User: Which surface of the cupin domain-containing protein from Pseudonocardiaceae does this nanobody cover? Here are the two chains, each numbered straight along the sequence shown.
Target: MSEHPTVTAVDALAAELLDEAESHSARRTARTLVSGNSLRSTLIAMLTGTELAEHDSPPAGTLHVLGGTVLLRTPSRQWELAEGDLVPLPPERHSVYALSDATLLLTVALH
Starting binder: EVQLVESGGGLVQAGGSLRLSCVASGITFDFFSMAWYRQPPGNERDWVATILDDAIDYADSVKGRFTVSRDNAKNTLYLQMNSLEPEDTATYYCWDDDNGIWGQGTLVTVSS

Predicted structure:
């Protein structure tokens, strides 16, 4: 496409996804906002106490906390991340635990 | 239109195994944000597993018995179900967060 076809009001959508997560017994949901050949950005809503289980790290990526607080863990380290924080994804396998209701923007390189 | 089609359900004895497939049609998926749910007869849909990229989380009732995998070249998400119990009897659905769609479901019946 030759122009900017989609603008997302991320704050409004994050609130909608938190509401949606309350109706899902998994207590989290997600929505891919940008999907290209080289890059994906996904908005994730997690209710307090939910987790993204330990998983492999992509070649590169960032995690940006839009709301709430989460714990990012690797086997050797952990970080508590709060609203406004942006971190590169660690190269190790990692997990994310929601310390509160949280919204996150995950951006990953696909190769 | 994007569709999800589950298959692999059937009747199986307690202790047995089944592998369910969820095949996406219409476009190529990478199955980035997906879930498996099940609906026991007369009950609401319950979460079985969620998938976000390589992060796979399981409901406590299925941990250690069920395993999710995927094959993006075949546009297929799998649910391997081992050590099946009568309580696992349900219609199993896959769900795609990105497109907001459910599959049609595949019935699993576990007899004692």
């Amino acid at each position: 496409m030759s122009e900017h076809p989609t603008v997302t009001a991320v704050d409004a959508l994050a609130a909608e996804l938190l509401d949606e997560a309350e109706s899902h017994s998994a207590r989290r949901t997600a929505r891919t906002l940008v999907s290209g050949n080289s890059l994906r950005s996904t908005l994730i809503a997690m209710l307090t106490g939910t987790e993204l289980a330990e998983h492999d790290s992509p070649p590169a990526g960032t995690l940006h906390v839009l709301g709430g607080t989460v714990l990012l863990r690797t086997p050797s380290r952990q970080w508590e991340l709060a609203e406004g924080d942006l971190v590169p994804l660690p190269p190790e396998r990692h997990s994310v635990y929601a310390l509160s209701d949280a919204t996150l923007l995950l951006t990953v390189a696909l190769h | 239109e994007v569709q999800l089609v589950e298959s692999g359900g059937g009747l199986v004895q307690a202790g047995g195994s089944l592998r369910l497939s969820c095949v996406a049609s219409g476009i190529t998926f990478d199955f980035f944000s997906m879930a498996w749910y099940r609906q026991p007869p007369g009950n609401e849909r319950d979460w079985v597993a969620t998938i976000l990229d390589d992060a796979i989380d399981y409901a406590d009732s299925v941990k250690g018995r069920f395993t999710v995998s995927r094959d993006n070249a075949k546009n297929t998400l799998y649910l391997q179900m081992n050590s099946l119990e009568p309580e696992d009897t349900a219609t199993y659905y896959c769900w795609d967060d990105d497109n907001g769609i459910w599959g049609q479901g595949t019935l699993v019946t576990v007899s004692s």

Expert: It covers a sheet face and its bordering loops: the target's His24 to Thr32, Arg40, Thr42, Ile44, Leu52, Ala53 and His55. Positive charge stands out at Arg28 and Arg40, which the binder's Asp57 and Asp30 meet with salt bridges. Every structure and outcome we discuss is a model's prediction, not a laboratory result.

User: Evaluate how D98F, in CDR3, affects this binder compared with the best design so far, which is the start.

Expert: It probably underperforms it by a wide margin, so the start stays. The binder's Asp98 hydrogen-bonds to the target's Thr32, at both its backbone and its side chain. With Phe98 the model finds no dependable placement. A likely reason is that phenylalanine's side chain cannot hydrogen-bond.

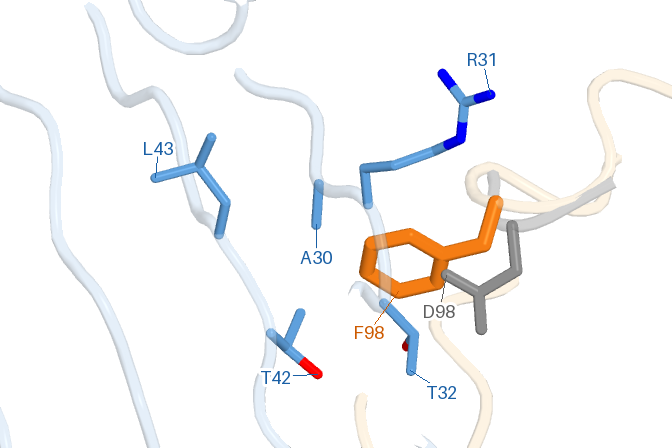
D98F laid onto the earlier design's pose, with the old side chain gray, the new one orange and target residues including Ala30, Arg31 and Thr32 blue. In every panel, a dashed line is a polar contact in that particular model; some don't hold up in repeat predictions, and the text doesn't count them.

User: Claim: the D57Y variant, changed in CDR2, and the best design so far bind the target about equally. True or false?

Expert: False; the variant is predicted to bind far worse, and it is dropped. Asp57 pairs with the target's Arg28, packs against Leu52 and Ala53, and hydrogen-bonds to Ala53's backbone. No trustworthy pose emerges for Tyr57. Tyrosine is much bulkier than aspartate, which may be the trouble in this spot.

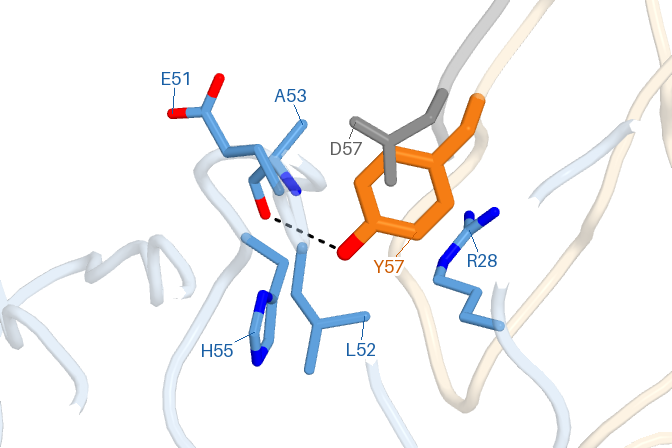
D57Y beside the target's Arg28, Glu51, Leu52, Ala53 and His55.

User: Back to position 98. Does the D98Q variant still hold onto the target as well as before?

Expert: No, it is predicted to hold on less well, though the drop is plain rather than large. The best design so far keeps Asp98 and its hydrogen bonds to the target's Thr32. The model cannot place Gln98 reliably. Glutamine can still hydrogen-bond, but it is longer and uncharged, so the site may prefer a compact acid.

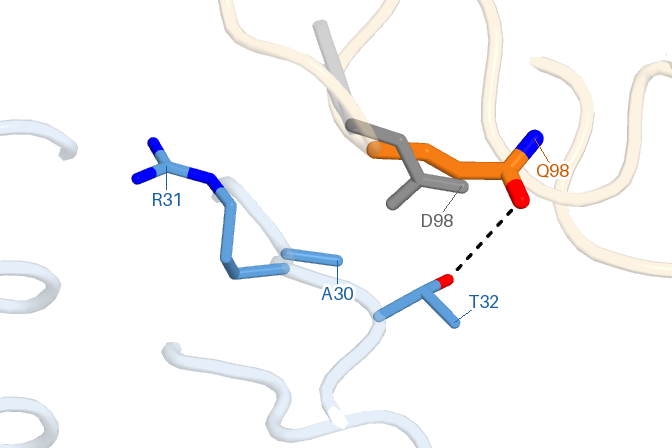
D98Q beside the target's Ala30, Arg31 and Thr32.

User: Evaluate how F32Y in CDR1 and L52V in CDR2, made together, affect this binder compared with the best design so far.

Expert: The pair probably underperforms it by a wide margin, and neither mutation is kept. Phe32 packs against the target's Arg40 and Thr42, while the binder's Leu52 packs against the target's Ile44 and Leu52. The double variant has no pose worth trusting, and this round cannot say which mutation does the harm.

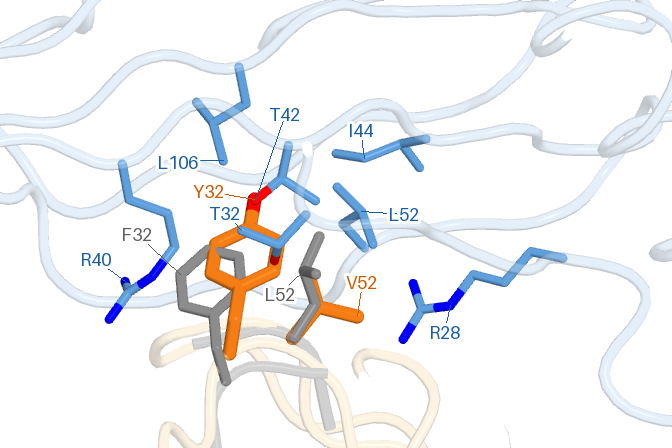
F32Y and L52V laid onto the earlier design's pose, near the target's Arg40, Thr42, Ile44 and Leu52.

User: Claim: the A55G variant, also changed in CDR2, and the best design so far bind the target about equally. True or false?

Expert: False; the variant is expected to bind far worse, so Ala55 stays. Its small side chain packs against the target's His55. Glycine has no side chain to offer there, which may matter, but the model gives no reliable pose to check that against.

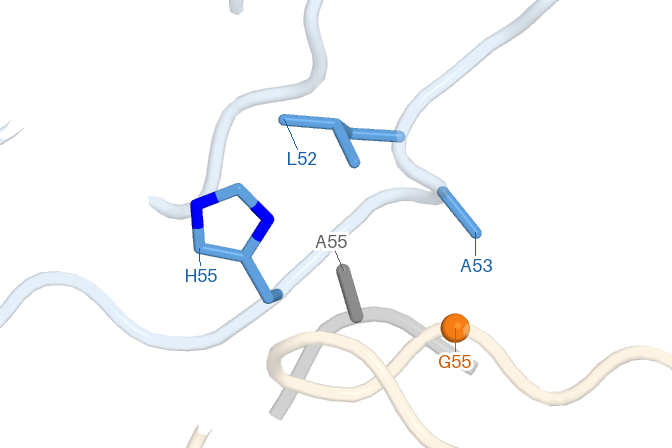
A55G beside the target's Leu52, Ala53 and His55.

User: Does the variant with both L52M and D57W, two CDR2 mutations, still hold onto the target as well as before?

Expert: No, it is predicted to hold on much less well, and the best design so far is unchanged. Leu52 packs against the target's Ile44 and Leu52; Asp57 has its salt bridge to Arg28 and its contacts at Leu52 and Ala53. The variant's placement is uncertain, and the blame cannot be divided. Tryptophan's bulk at 57 is one suspect.

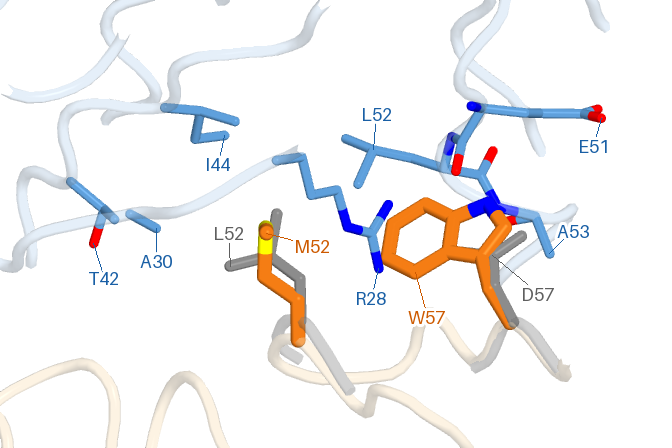
L52M and D57W laid onto the earlier design's pose, near the target's Arg28, Ile44, Leu52 and Ala53.

User: Evaluate how D57G affects this binder compared with the best design so far.

Expert: It probably underperforms it by a wide margin, and Asp57 remains. Glycine has no side chain to reach the target's Arg28 or Leu52, or to hydrogen-bond to Ala53's backbone. That absence probably counts, though here too the predicted pose is too unsure to read.

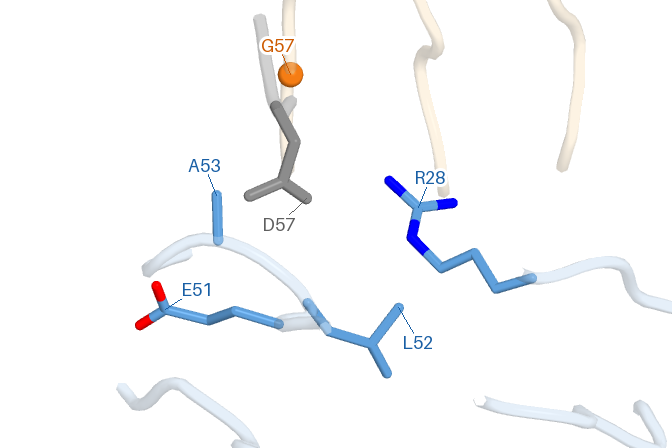
D57G beside the target's Arg28, Glu51, Leu52 and Ala53.

User: Claim: the D54Y variant, changed in CDR2, and the best design so far bind the target about equally. True or false?

Expert: False; the variant is predicted to bind far better, and it becomes the best design so far. Asp54 makes only slight contact with the target's His55. Tyr54 packs among Glu54, Asp56, Pro58, Leu89, His94, Leu106 and Val108, and hydrogen-bonds to His94. Its large aromatic ring probably suits this partly greasy surface. The whole pose also shifts, and the binder's Asp53 now forms a salt bridge with the target's Arg40.

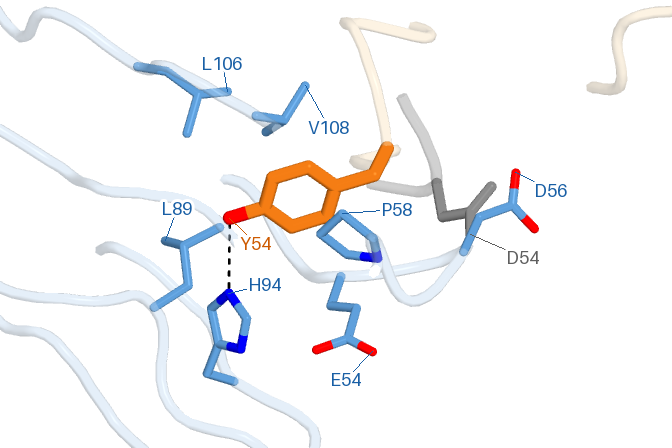
D54Y beside the target's Asp56, Pro58, Leu89, His94, Leu106 and Val108.

User: Next door, does the D53F variant still hold onto the target as well as before?

Expert: No, it is predicted to hold on much less well, so Asp53 stays. In the best design so far, Asp53 pairs with the target's Arg40 and packs against Leu106. Phenylalanine carries no charge to answer that arginine, a plausible cause, although the model settles on no clear pose for it.

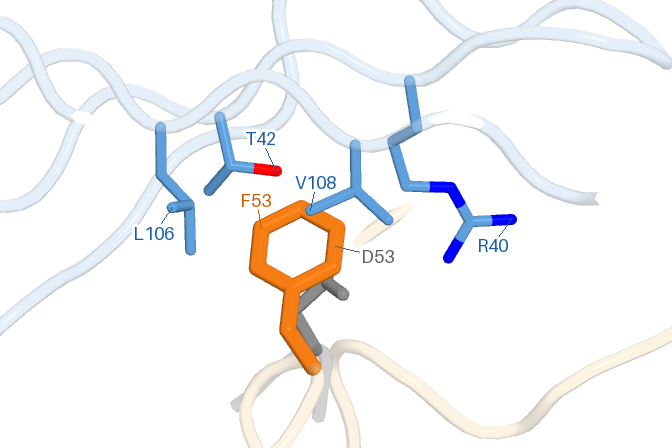
D53F beside the target's Arg40, Thr42, Leu106 and Val108.

User: Evaluate how S33N, in CDR1, affects this binder compared with the best design so far.

Expert: It probably outperforms it by a plain margin, and it is carried forward. Ser33 only grazes the target's Ala30. Asn33 packs against Ala30 and hydrogen-bonds to Thr32, perhaps because its longer polar side chain reaches further. Elsewhere, the binder's Trp47 gains packing on Arg28, while its Leu52 gives up Ile44.

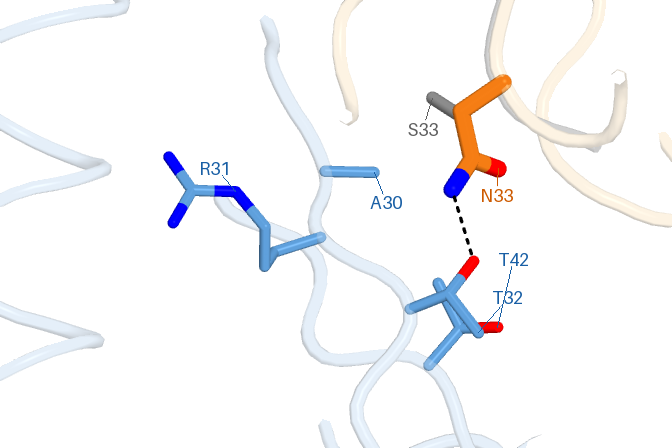
S33N beside the target's Ala30, Arg31, Thr32 and Thr42.

User: Claim: the T28Y variant, changed in CDR1, and the best design so far bind the target about equally. True or false?

Expert: False; the variant is predicted to bind far worse, and Thr28 is retained. Neither Thr28 nor Tyr28 has a lasting contact with the target. Nearby CDR2 contacts rearrange, with some gained around the target's His55 and others lost, including Tyr54's packing on Glu54. These changes do not explain so large a drop.

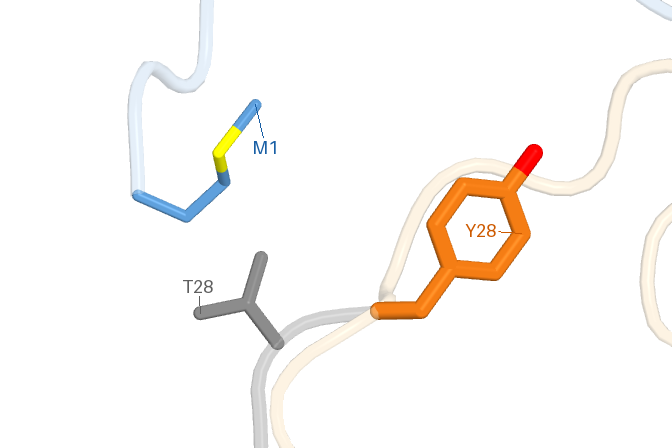
T28Y, with the target's Met1 drawn.

User: Does the D30Q variant, also changed in CDR1, still hold onto the target as well as before?

Expert: Yes, just as well, by the prediction; with no gain, it is not adopted. In the current pose Asp30 no longer pairs with the target's Arg40 and lies only at the edge of Ser35, as Gln30 does. With so little contact there, the side chain's charge probably matters little.

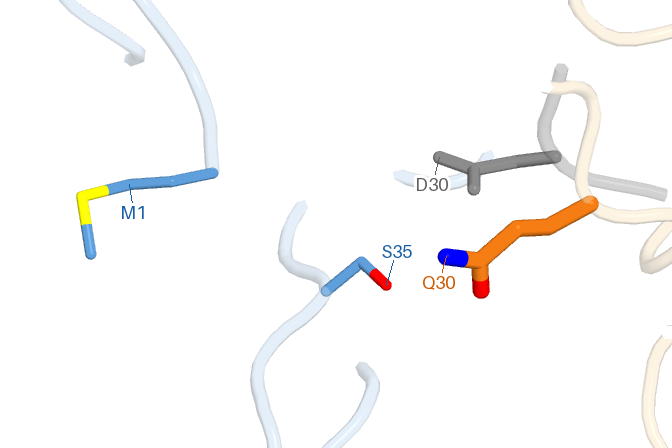
D30Q beside the target's Met1 and Ser35.

User: Evaluate how D97M, in CDR3, affects this binder compared with the best design so far.

Expert: It probably outperforms it by a plain margin and becomes the best design so far. Asp97 touches the target's Thr29 but sits near Glu20, another negative charge. Met97 keeps the packing on Thr29 and loses the hydrogen bond. Removing the like-charge clash is the likely benefit. The binder's Tyr37 also gains a hydrogen bond to Ala26's backbone.

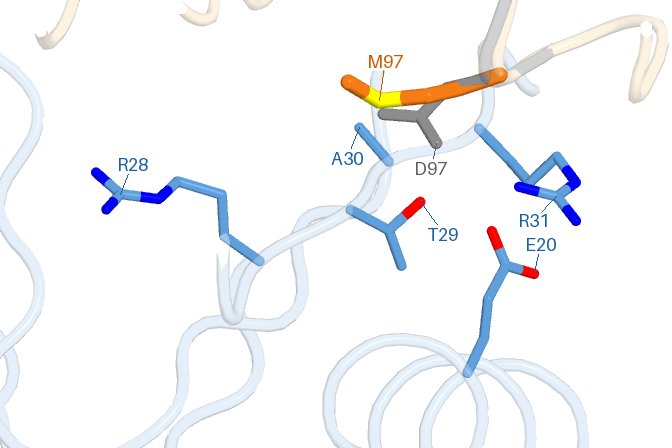
D97M beside the target's Glu20, Arg28, Thr29, Ala30 and Arg31.

User: Claim: the F32D variant, back in CDR1, and the best design so far bind the target about equally. True or false?

Expert: True, about equally, as far as the model can tell, so Phe32 stays. Phe32 packs against the target's Thr32 and Arg40, and Asp32 has no steady contact. The binder's neighboring Phe31 moves onto Arg40, which may make up for the loss.

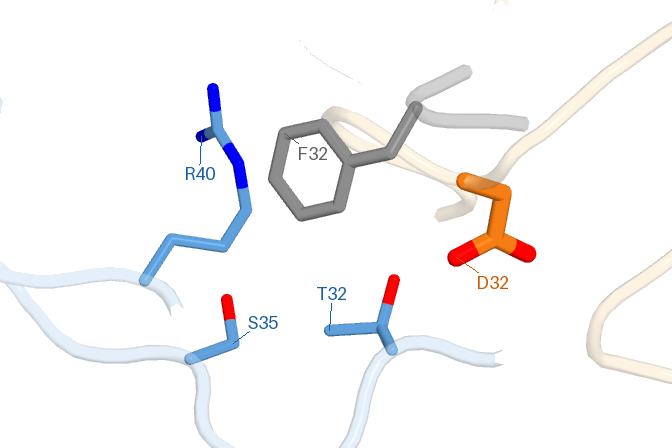
F32D beside the target's Thr32, Ser35 and Arg40.

User: Does the D57N variant still hold onto the target as well as before?

Expert: Yes, just as well, according to the prediction, and Asp57 is kept. Asn57 loses the salt bridge to the target's Arg28 but hydrogen-bonds to the backbones of Glu51 and Ala53 and packs on Leu52. A small polar side chain seems to be enough here, even without the charge.

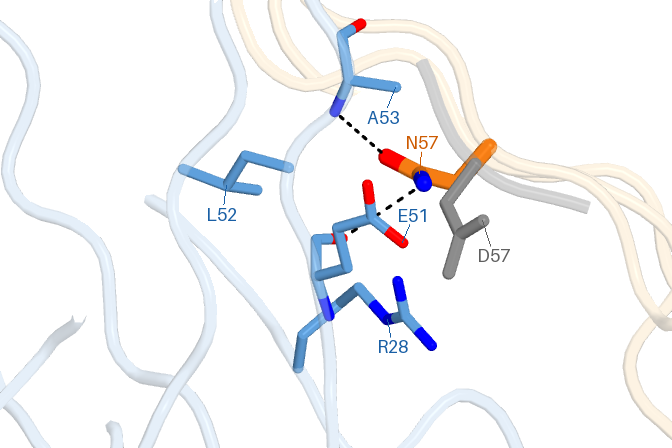
D57N beside the target's Arg28, Glu51, Leu52 and Ala53.

User: Evaluate how A55I in CDR2 and G100K in CDR3, made together, affect this binder compared with the best design so far.

Expert: The pair probably outperforms it by a plain margin, and both mutations are kept. Ala55 packs against the target's Leu52; the larger Ile55 packs against Leu52 and His55. Gly100 has no steady contact, whereas Lys100 forms a salt bridge with Glu16, despite lying near the like-charged Arg31. Both changes look favorable, but this round cannot separate them.

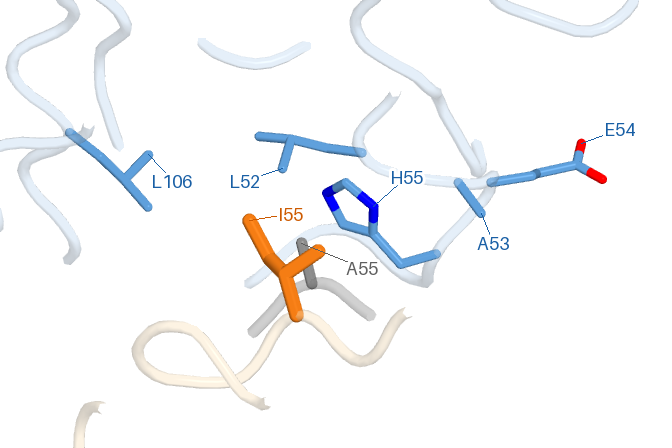
A55I beside the target's Leu52, Ala53, Glu54, His55 and Leu106.

User: So which design finishes as the overall best?

Expert: The one carrying S33N, D54Y, A55I, D97M and G100K, predicted to be far better than the start.
Final binder: EVQLVESGGGLVQAGGSLRLSCVASGITFDFFNMAWYRQPPGNERDWVATILDYIIDYADSVKGRFTVSRDNAKNTLYLQMNSLEPEDTATYYCWDMDNKIWGQGTLVTVSS

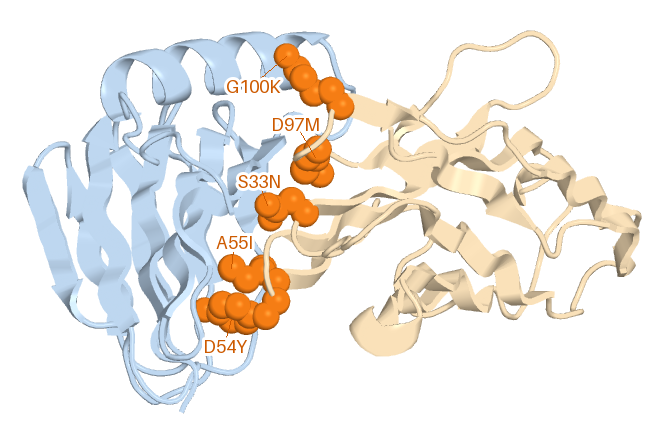
The whole final complex, with the target pale blue, the binder pale orange and the side chains that differ from the start shown as orange spheres.

User: What does this target want from a binder?

Expert: The predictions favor an aromatic Tyr54 over the patch around the target's Pro58, Leu106 and Val108, with Asp53 beside it for Arg40. Position 57 favors a small polar side chain: aspartate and asparagine do equally well, while glycine and tyrosine do far worse. Position 98 favors aspartate for Thr32, over both phenylalanine and glutamine. Asn33 suits Ala30 and Thr32, and an uncharged Met97 is favored over an acid near Glu20.

At 55, avoid glycine; isoleucine looks promising, as does Lys100 facing Glu16, but they share their credit. Leu52 is best left alone, with the caution that both of its replacements were tried alongside other mutations. Positions 30 and 32 seem tolerant, since D30Q and F32D change little. Thr28 is a warning: a residue without steady target contact can still be costly to replace.